Client: The difficulty with this site is that it is greasy and acidic at once. The target's C-terminal helix offers W67, M70, L71 and L73, then L77 just beyond it, but E69, E74, E75 and E76 are mixed in among them. Beside the helix lies a more polar strand-and-loop region with R28, H47, A48 and G49. A binder has to bury oil without stranding charge. The target is the HypC/HybG/HupF family hydrogenase formation chaperone from Candidatus Contubernalis alkalaceticus, or possibly one domain of it.

Target sequence: MCLGVPAKVMMINDENRTALVDSFGVSRWVGITLVPDVKEDDYVLIHAGYALEKIDLQDAEGRIKIWEEMLTLEEEL

The binder is a 78-residue minibinder with three helices.

Starting binder: GPGVDPADQRRVRRDLKRQLRQFRRELLADPSDAEIRALHRRMRRILDRARRERVSARLRRVVEVTYRKFVEMFGLPQ

Predicted complex (target, then binder):
Amino acid sequence: MCLGVPAKVMMINDENRTALVDSFGVSRWVGITLVPDVKEDDYVLIHAGYALEKIDLQDAEGRIKIWEEMLTLEEEL
Amino acid sequence: GPGVDPADQRRVRRDLKRQLRQFRRELLADPSDAEIRALHRRMRRILDRARRERVSARLRRVVEVTYRKFVEMFGLPQ
């Protein structure tokens, strides 16, 4: 099960409780109030403009692989 | 089959590929729960069209696998 998009934290803005995250080449600012201890280089799951939880590197790599497989299926045509 | 026009088949294939690219773009845009449900309905229609139009086995399989992975990843009904 994959609730949310896996993303890497690139930058933290502590003043407004947001982080710049990158997922599959798309960068966006998301709220981090649900993961207040998040740091740069952590991986998180993103849903509806918020980081929902931190995930470790092994979990992140597995989720990223599943997402990549789905996102590149069209290229097999 | 009777009535299969090569130009119509090329158009259907092009439309389905475009729809798959749009699905991918929307999925990466952090869709809301309501938007996920709308994507589910749209992907169902894409799947039904791929089956009905009897497109190539490769294109049909890409659509089928994309649909299956999507519903599994998001816990959606089949």
């Amino acid at each position: 099960m994959c609730l949310g998009v896996p993303a890497k934290v690139m930058m933290i803005n502590d003043e407004n409780r947001t982080a710049l995250v990158d997922s599959f080449g798309v960068s966006r600012w998301v709220g981090i109030t649900l993961v207040p201890d998040v740091k740069e280089d952590d991986y998180v799951l993103i849903h509806a403009g918020y980081a929902l939880e931190k995930i470790d590197l092994q979990d992140a790599e597995g989720r990223i692989k599943i997402w990549e497989e789905m996102l590149t299926l069209e290229e097999e045509l | 089959g009777p009535g299969v026009d090569p130009a119509d088949q090329r158009r259907v294939r092009r439309d389905l590929k475009r729809q798959l690219r749009q699905f991918r773009r929307e999925l990466l845009a952090d869709p809301s729960d309501a938007e996920i449900r709308a994507l589910h309905r749209r992907m169902r229609r894409i799947l039904d069209r791929a089956r009905r139009e009897r497109v190539s086995a490769r294109l049909r399989r890409v659509v089928e696998v994309t649909y299956r992975k999507f519903v599994e990843m998001f816990g959606l009904p089949q």

Consultant: One caution applies to everything that follows: both the structures and the rankings are computed predictions, judged at the interface, and nothing here has been measured. The baseline is the best-ranked design so far. Each mutant is built on it and replaces it only by ranking better.

Client: Start in helix 3, near the C-terminus. What does the swap M73I do?

Consultant: It ranks better and becomes the baseline. M73 sits against the target's I66, W67 and M70, and its backbone hydrogen-bonds with that of the target's C2. I73 keeps all three side-chain contacts but loses the backbone bond. Isoleucine is the more purely hydrophobic of the two, which may suit this oily patch.

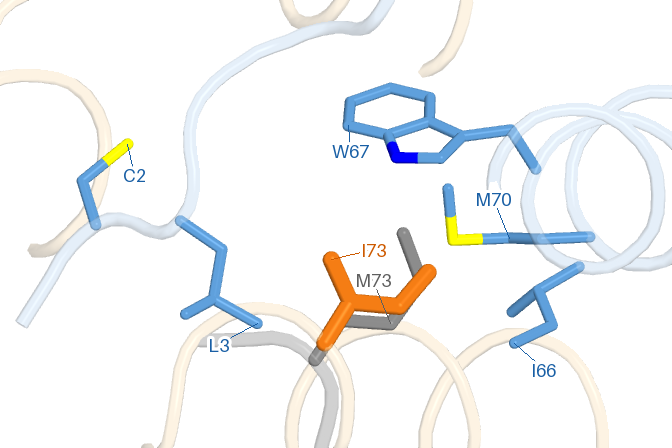
M73I in close-up, old side chain gray and new one orange, with the target's C2, L3, I66, W67 and M70 in blue. These views use one predicted model apiece and draw its polar contacts as dashes; the discussion ignores those that don't recur across predictions.

Client: At the start of helix 2, what about D33L?

Consultant: Computed binding goes down, so the baseline keeps D33. That aspartate hydrogen-bonds to the target's H47. L33 has only a marginal contact with the target's L3. A leucine side chain cannot form hydrogen bonds, which probably explains the drop.

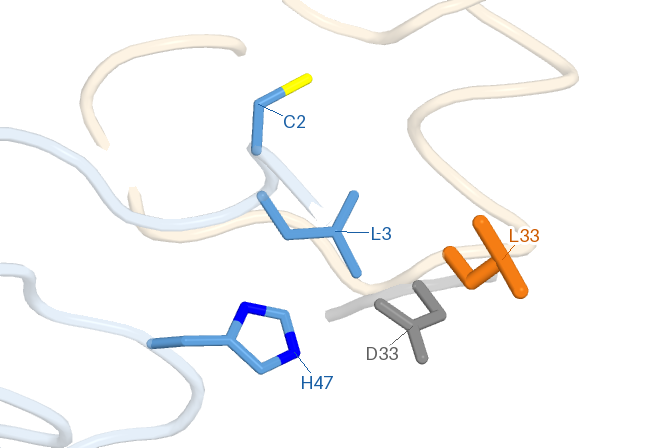
D33L, shown with the target's C2, L3 and H47.

Client: And A29K, at the end of helix 1?

Consultant: This mutant ranks worse and is dropped. A29 makes only slight contact with the target's R28. K29 adds a hydrogen bond from its backbone to R28, yet the binder's V62 loses its hold on the target's L73 and L77. A larger, positive side chain beside a positive arginine is a likely source of strain.

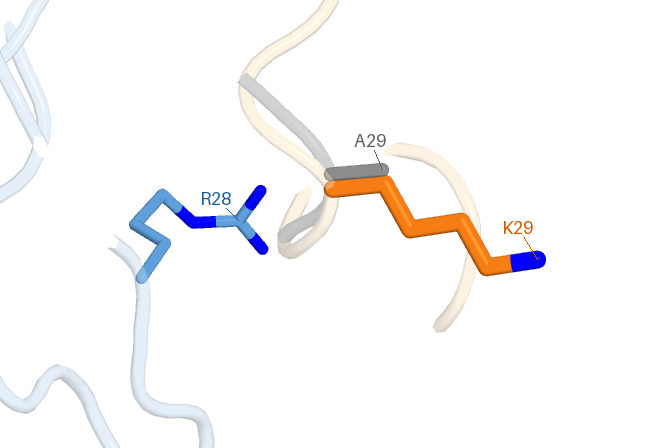
A29K beside the target's R28.

Client: Back at position 33, what happens with D33Y?

Consultant: Computed binding goes down a long way, and D33 stays. Y33 rests against the target's L3, but the hydrogen bond to the target's H47 is gone. Tyrosine does have a polar group, but in this model it doesn't replace that bond, and its bulk may add to the cost.

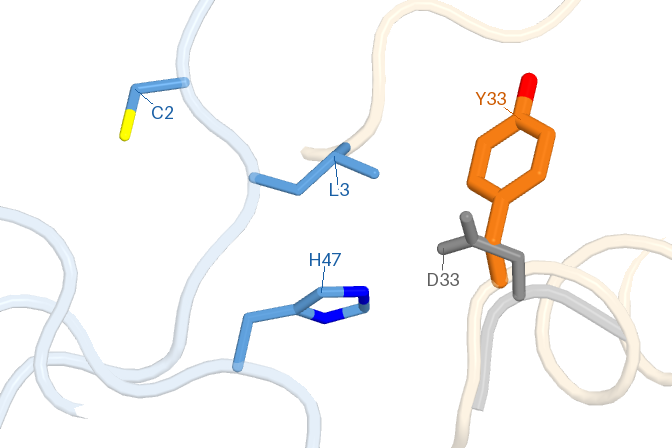
D33Y, with the target's C2, L3 and H47 drawn.

Client: Now a double mutant, L20M/K69E, with one swap in helix 1 and one in helix 3.

Consultant: It ranks far worse, and neither swap is kept. In the baseline, L20 lightly touches the target's E74 and L77, while K69 forms a salt bridge with the target's E69 and lies against M70. In the mutant, neither new side chain is placed reliably. Setting a glutamate opposite the target's E69 should be repulsive, but the pair doesn't show how much each swap contributes.

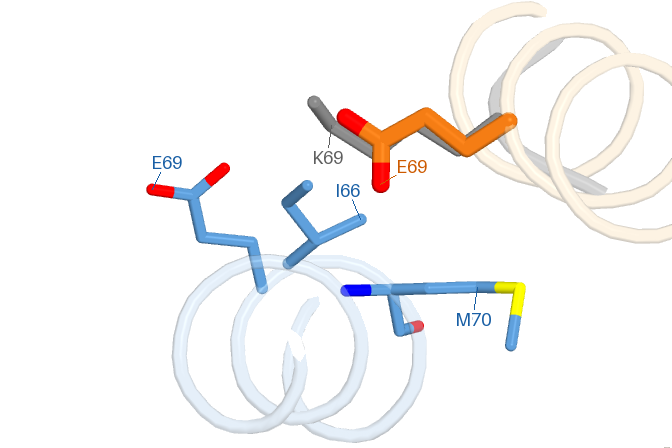
The K69E half of the double mutant, with the target's I66, E69 and M70.

Client: Next to I73, what does F74L do?

Consultant: Computed binding goes up, and L74 joins the baseline. F74 lies on the target's W67. L74 instead touches the target's M1 and L3, while the binder's L28 gains a contact with W67. The smaller side chain may simply let its neighbors settle better.

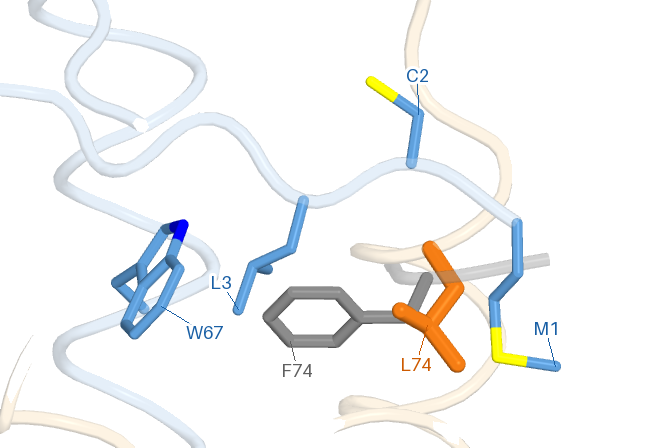
F74L among the target's M1, C2, L3 and W67.

Client: Then L28F, in helix 1?

Consultant: It ranks worse, so L28 remains. Leucine touches the target's F24, V26, W67 and L71, and its backbone hydrogen-bonds to R28. F28 keeps F24, W67 and L71 but loses V26 and the backbone bond. The likely problem is size, with a phenyl ring too big for the space leucine fills.

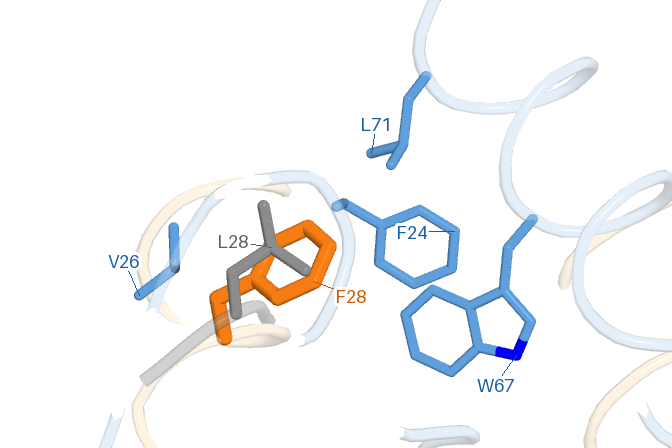
L28F, with the target's F24, V26, W67 and L71.

Client: Position 33 again, this time with the charge kept: D33E.

Consultant: Keeping the charge isn't enough: the mutant ranks worse, and D33 stays. E33 reaches the target's M1 rather than hydrogen-bonding to H47. Glutamate is longer than aspartate, so the acid group probably ends up in the wrong place for that bond.

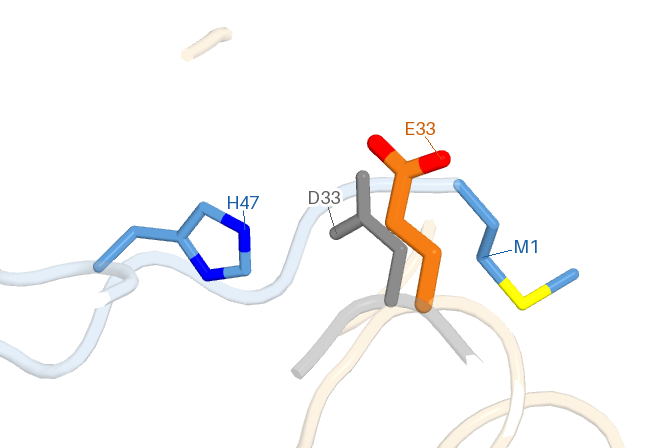
D33E, with the target's M1 and H47.

Client: What about D30A, in the loop between helices 1 and 2?

Consultant: Computed binding goes down, and the baseline is unchanged. The D30 side chain hydrogen-bonds to the backbone of the target's A48 and G49. A30 keeps only a backbone-to-backbone bond with A48, though it does touch the target's V5 and I46. Alanine is probably too small to repay the lost polar contact. Further off, the binder's K17 and R21 also lose their contacts with the target's L77 and E74.

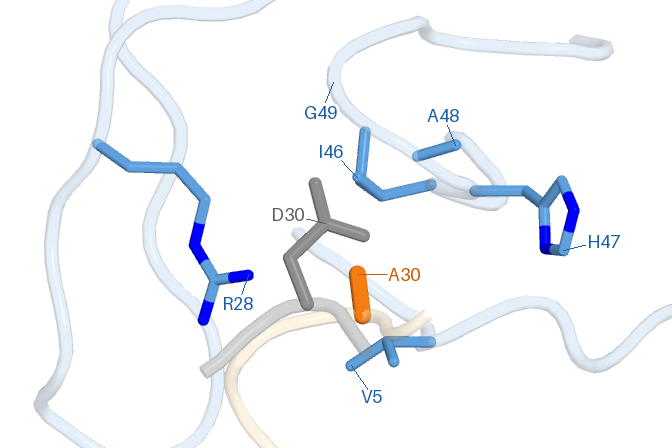
D30A, with the target's V5, R28, I46, H47, A48 and G49.

Client: Another double, R24K/L59D, across helices 1 and 3.

Consultant: This one ranks better, and both swaps enter the baseline. At the swapped positions, little changes. K24 keeps the salt bridge to the target's E74 and the hold on L71, including a hydrogen bond to its backbone, and D59 still touches L77 as L59 did. Elsewhere, the binder's R13 now reaches L77, and K17 hydrogen-bonds to L77's backbone. Those gains may help, but the credit can't be divided between the two swaps.

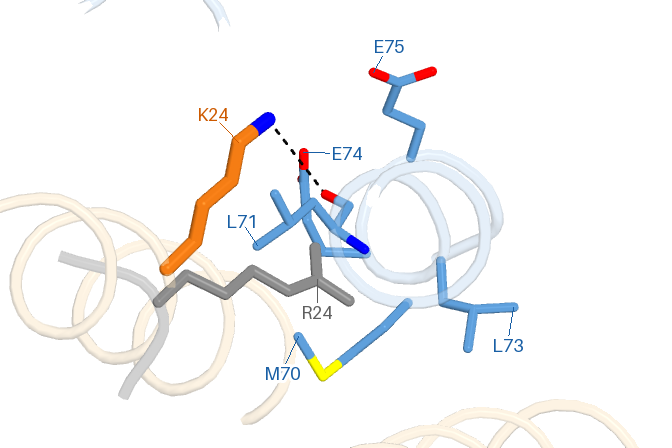
The R24K half of the double mutant, with the target's M70, L71, L73, E74 and E75.

Client: With that as the baseline, what does R13E do in helix 1?

Consultant: It ranks worse, and R13 stays. The arginine lies against the target's L77, whereas E13 has no lasting contact with the target. An acid near the target's run of glutamates, E74 to E76, is probably repelled.

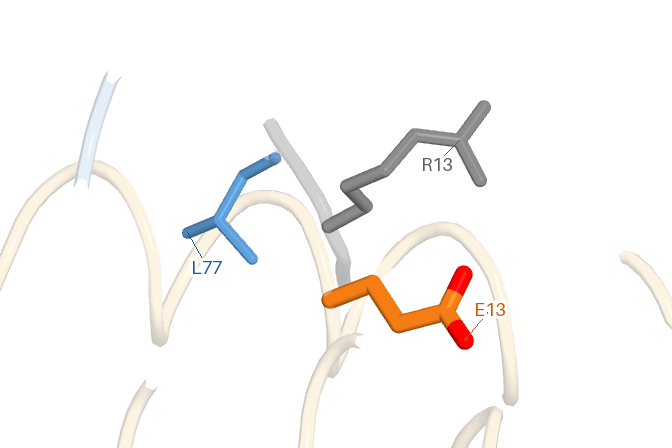
R13E near the target's L77.

Client: And F23D, also in helix 1?

Consultant: Computed binding drops sharply, and the baseline keeps F23. Neither F23 nor D23 has a lasting contact with the target, so the interface doesn't explain the result. One possibility is that the phenylalanine supports the binder's own fold, where a charge would be unwelcome.

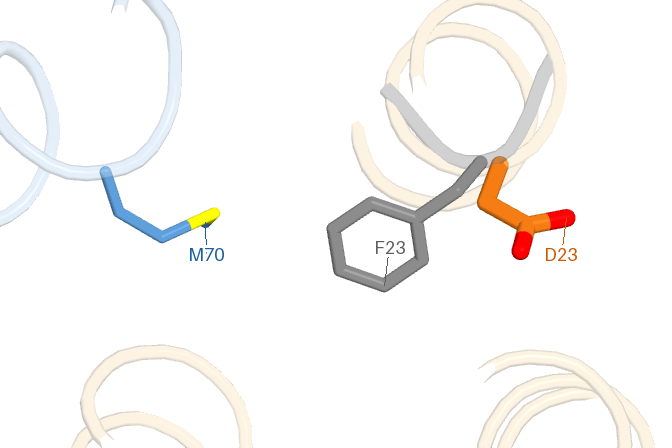
F23D, with the target's M70 drawn for reference.

Client: What about the double A29V/D59E?

Consultant: It ranks far worse and is set aside. The contacts hardly move: V29 makes the same slight contact with the target's R28 as A29, and E59 still touches L77 as D59 does. They give no reason for so large a fall, and the pairing hides which swap matters more.

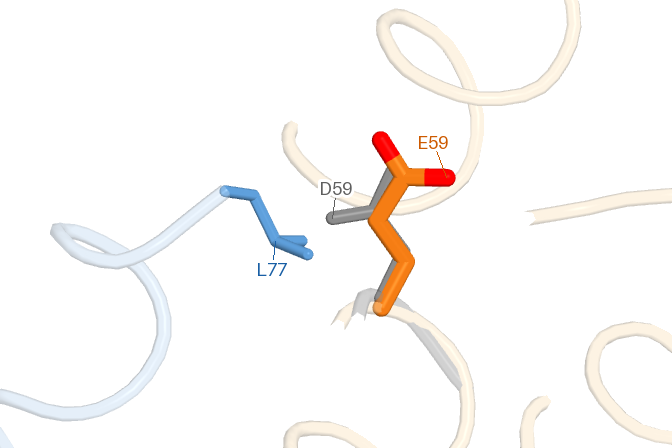
The D59E half of the double mutant, with the target's L77.

Client: Returning to position 28, how does L28A do?

Consultant: It ranks far worse, so L28 holds its place. In this baseline, L28 fills a pocket formed by the target's F24, V26 and L71, and its backbone hydrogen-bonds to R28. A28 can't be placed with any confidence. Alanine probably leaves much of that greasy space empty.

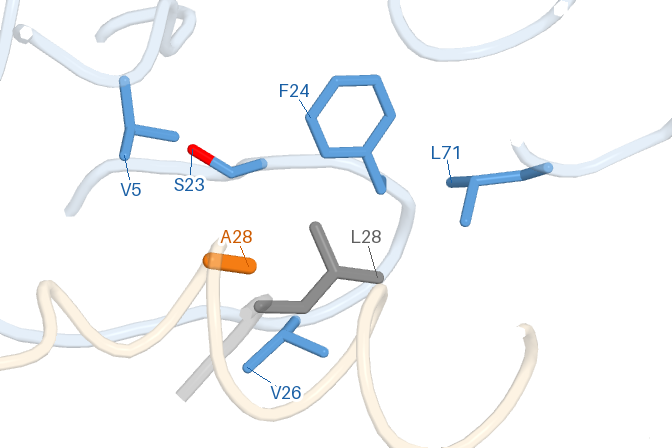
L28A, with the target's V5, S23, F24, V26 and L71.

Client: Now L20H/K24Y, two swaps in helix 1.

Consultant: Computed binding falls a long way, and neither is adopted. L20 touches the target's E74. K24 forms a salt bridge with E74, lies against L71 and hydrogen-bonds to L71's backbone. Neither replacement has a dependable position in the model. Losing lysine's positive charge beside E74 is a plausible part of the cost, but the two swaps aren't separated.

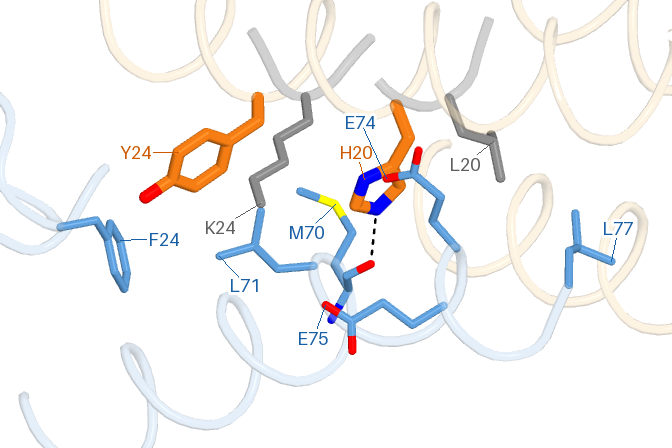
L20H/K24Y, with the target's F24, M70, L71, E74, E75 and L77.

Client: And K24Y with a different partner, K24Y/A29M?

Consultant: This also ranks far worse, and the baseline stands. Here Y24 is well placed: it touches the target's M70, L71 and E74, and hydrogen-bonds to M70's backbone. The salt bridge to E74 is gone, though, since tyrosine carries no positive charge. M29 touches R28 as lightly as A29 did. Again, the blame can't be assigned to one swap.

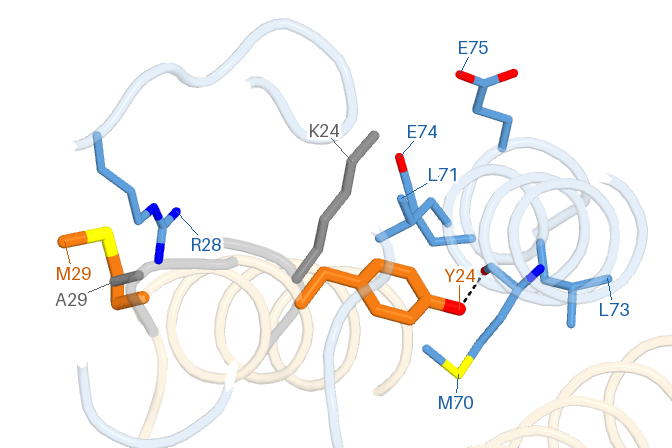
K24Y/A29M, with the target's R28, M70, L71, L73, E74 and E75.

Client: Back to the loop, what does D30F do?

Consultant: It ranks better, and F30 joins the baseline. D30 touches the target's R28 and A48, and its side chain hydrogen-bonds to the backbone of A48 and G49. F30 spreads over the target's V5, V21, S23, R28, V30 and I46, while its own backbone bonds with A48 and G49. A large hydrophobic ring probably fills this pocket in a way that alanine could not.

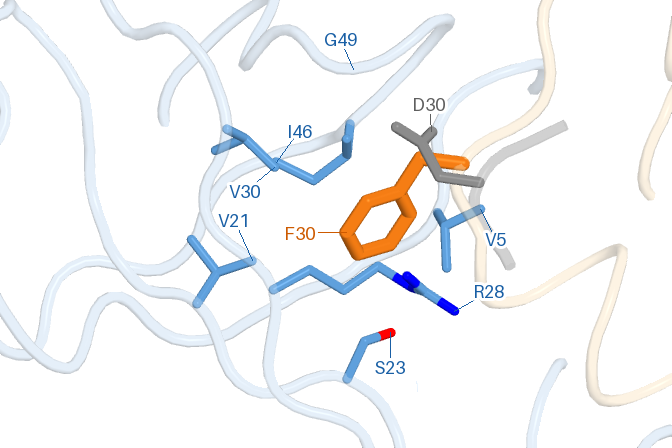
D30F, with the target's V5, V21, S23, R28, V30, I46 and G49.

Client: In helix 3, what about K69A?

Consultant: Computed binding goes down steeply, and K69 stays. The lysine forms a salt bridge with the target's E69 and lies along M70 and L73. A69 keeps only M70. Losing both the charge and the length of the side chain is the likely cause.

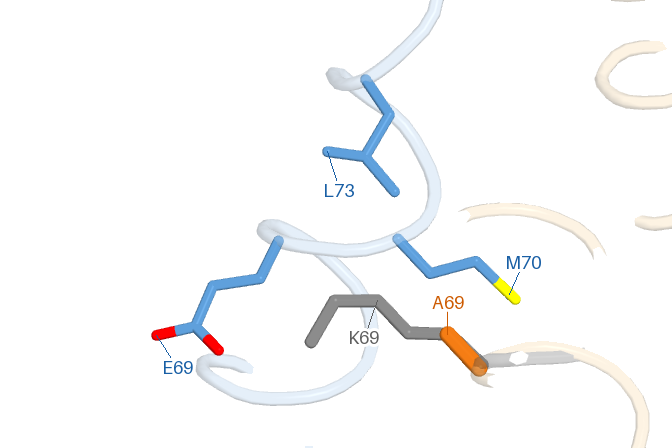
K69A, with the target's E69, M70 and L73.

Client: And K17Y, in helix 1?

Consultant: It ranks far worse, and K17 is kept. The lysine hydrogen-bonds to the backbone of the target's E74 and L77 and lies against L77. Y17 touches only E74, and the binder's R13, L20 and R21 lose contacts nearby. An uncharged ring is probably a poor substitute for lysine at this acidic end.

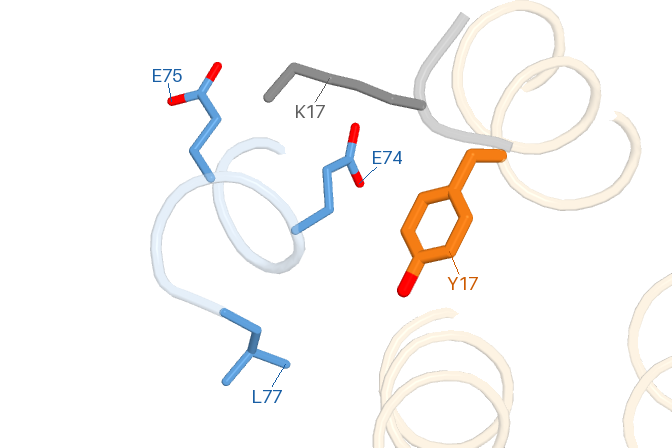
K17Y, with the target's E74, E75 and L77.

Client: Which design does that leave on top?

Consultant: The D30F mutant, which also carries M73I, F74L and R24K/L59D. It ranks far better than the starting design, and its predicted interface is confident.

Best-ranked binder: GPGVDPADQRRVRRDLKRQLRQFKRELLAFPSDAEIRALHRRMRRILDRARRERVSARDRRVVEVTYRKFVEILGLPQ

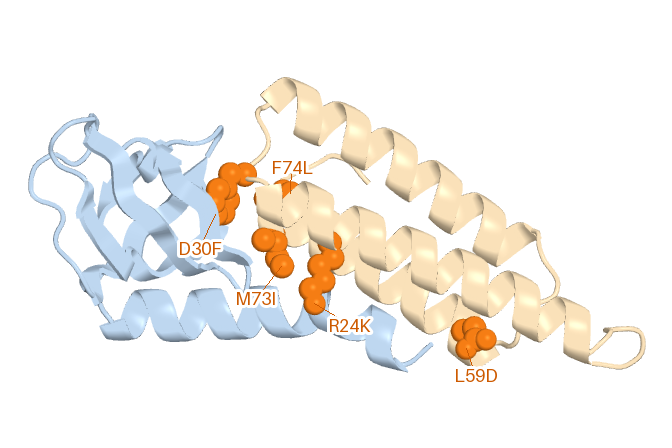
The whole complex, target pale blue and binder pale orange, with the side chains that differ from the start as orange spheres.

Client: So what does this target want from a binder?

Consultant: The predictions favor greasy side chains of the right size in the middle. Position 28 wants leucine, since phenylalanine ranks worse and alanine far worse. Position 73 favors isoleucine over methionine against the target's I66, W67 and M70, and position 74 favors leucine over phenylalanine. Position 30 is where a large ring pays: phenylalanine beats aspartate, while alanine loses to it.

Around that core, the target's glutamates favor positive charge. Keep lysine at 17 and 69, and arginine at 13. Lysine at 24 looks sound, but it arrived together with L59D, and tyrosine there was only tried in pairs. D59 is an acid that the predictions tolerate against L77, for reasons the contacts don't settle.

Position 33 wants aspartate, whose hydrogen bond to the target's H47 was lost with leucine, tyrosine and glutamate alike. Alanine is the safest choice at 29: lysine ranks worse there, and valine and methionine appear only in failed pairs. Leucine at 20 is also best left alone, though it too was only tested in pairs.

Avoid acids facing the target's glutamates, cavities under L28, and lost lysines along the acidic helix. And don't treat a residue as free to change because it misses the target: F23 has no lasting contact, yet replacing it with aspartate costs a great deal in the predictions.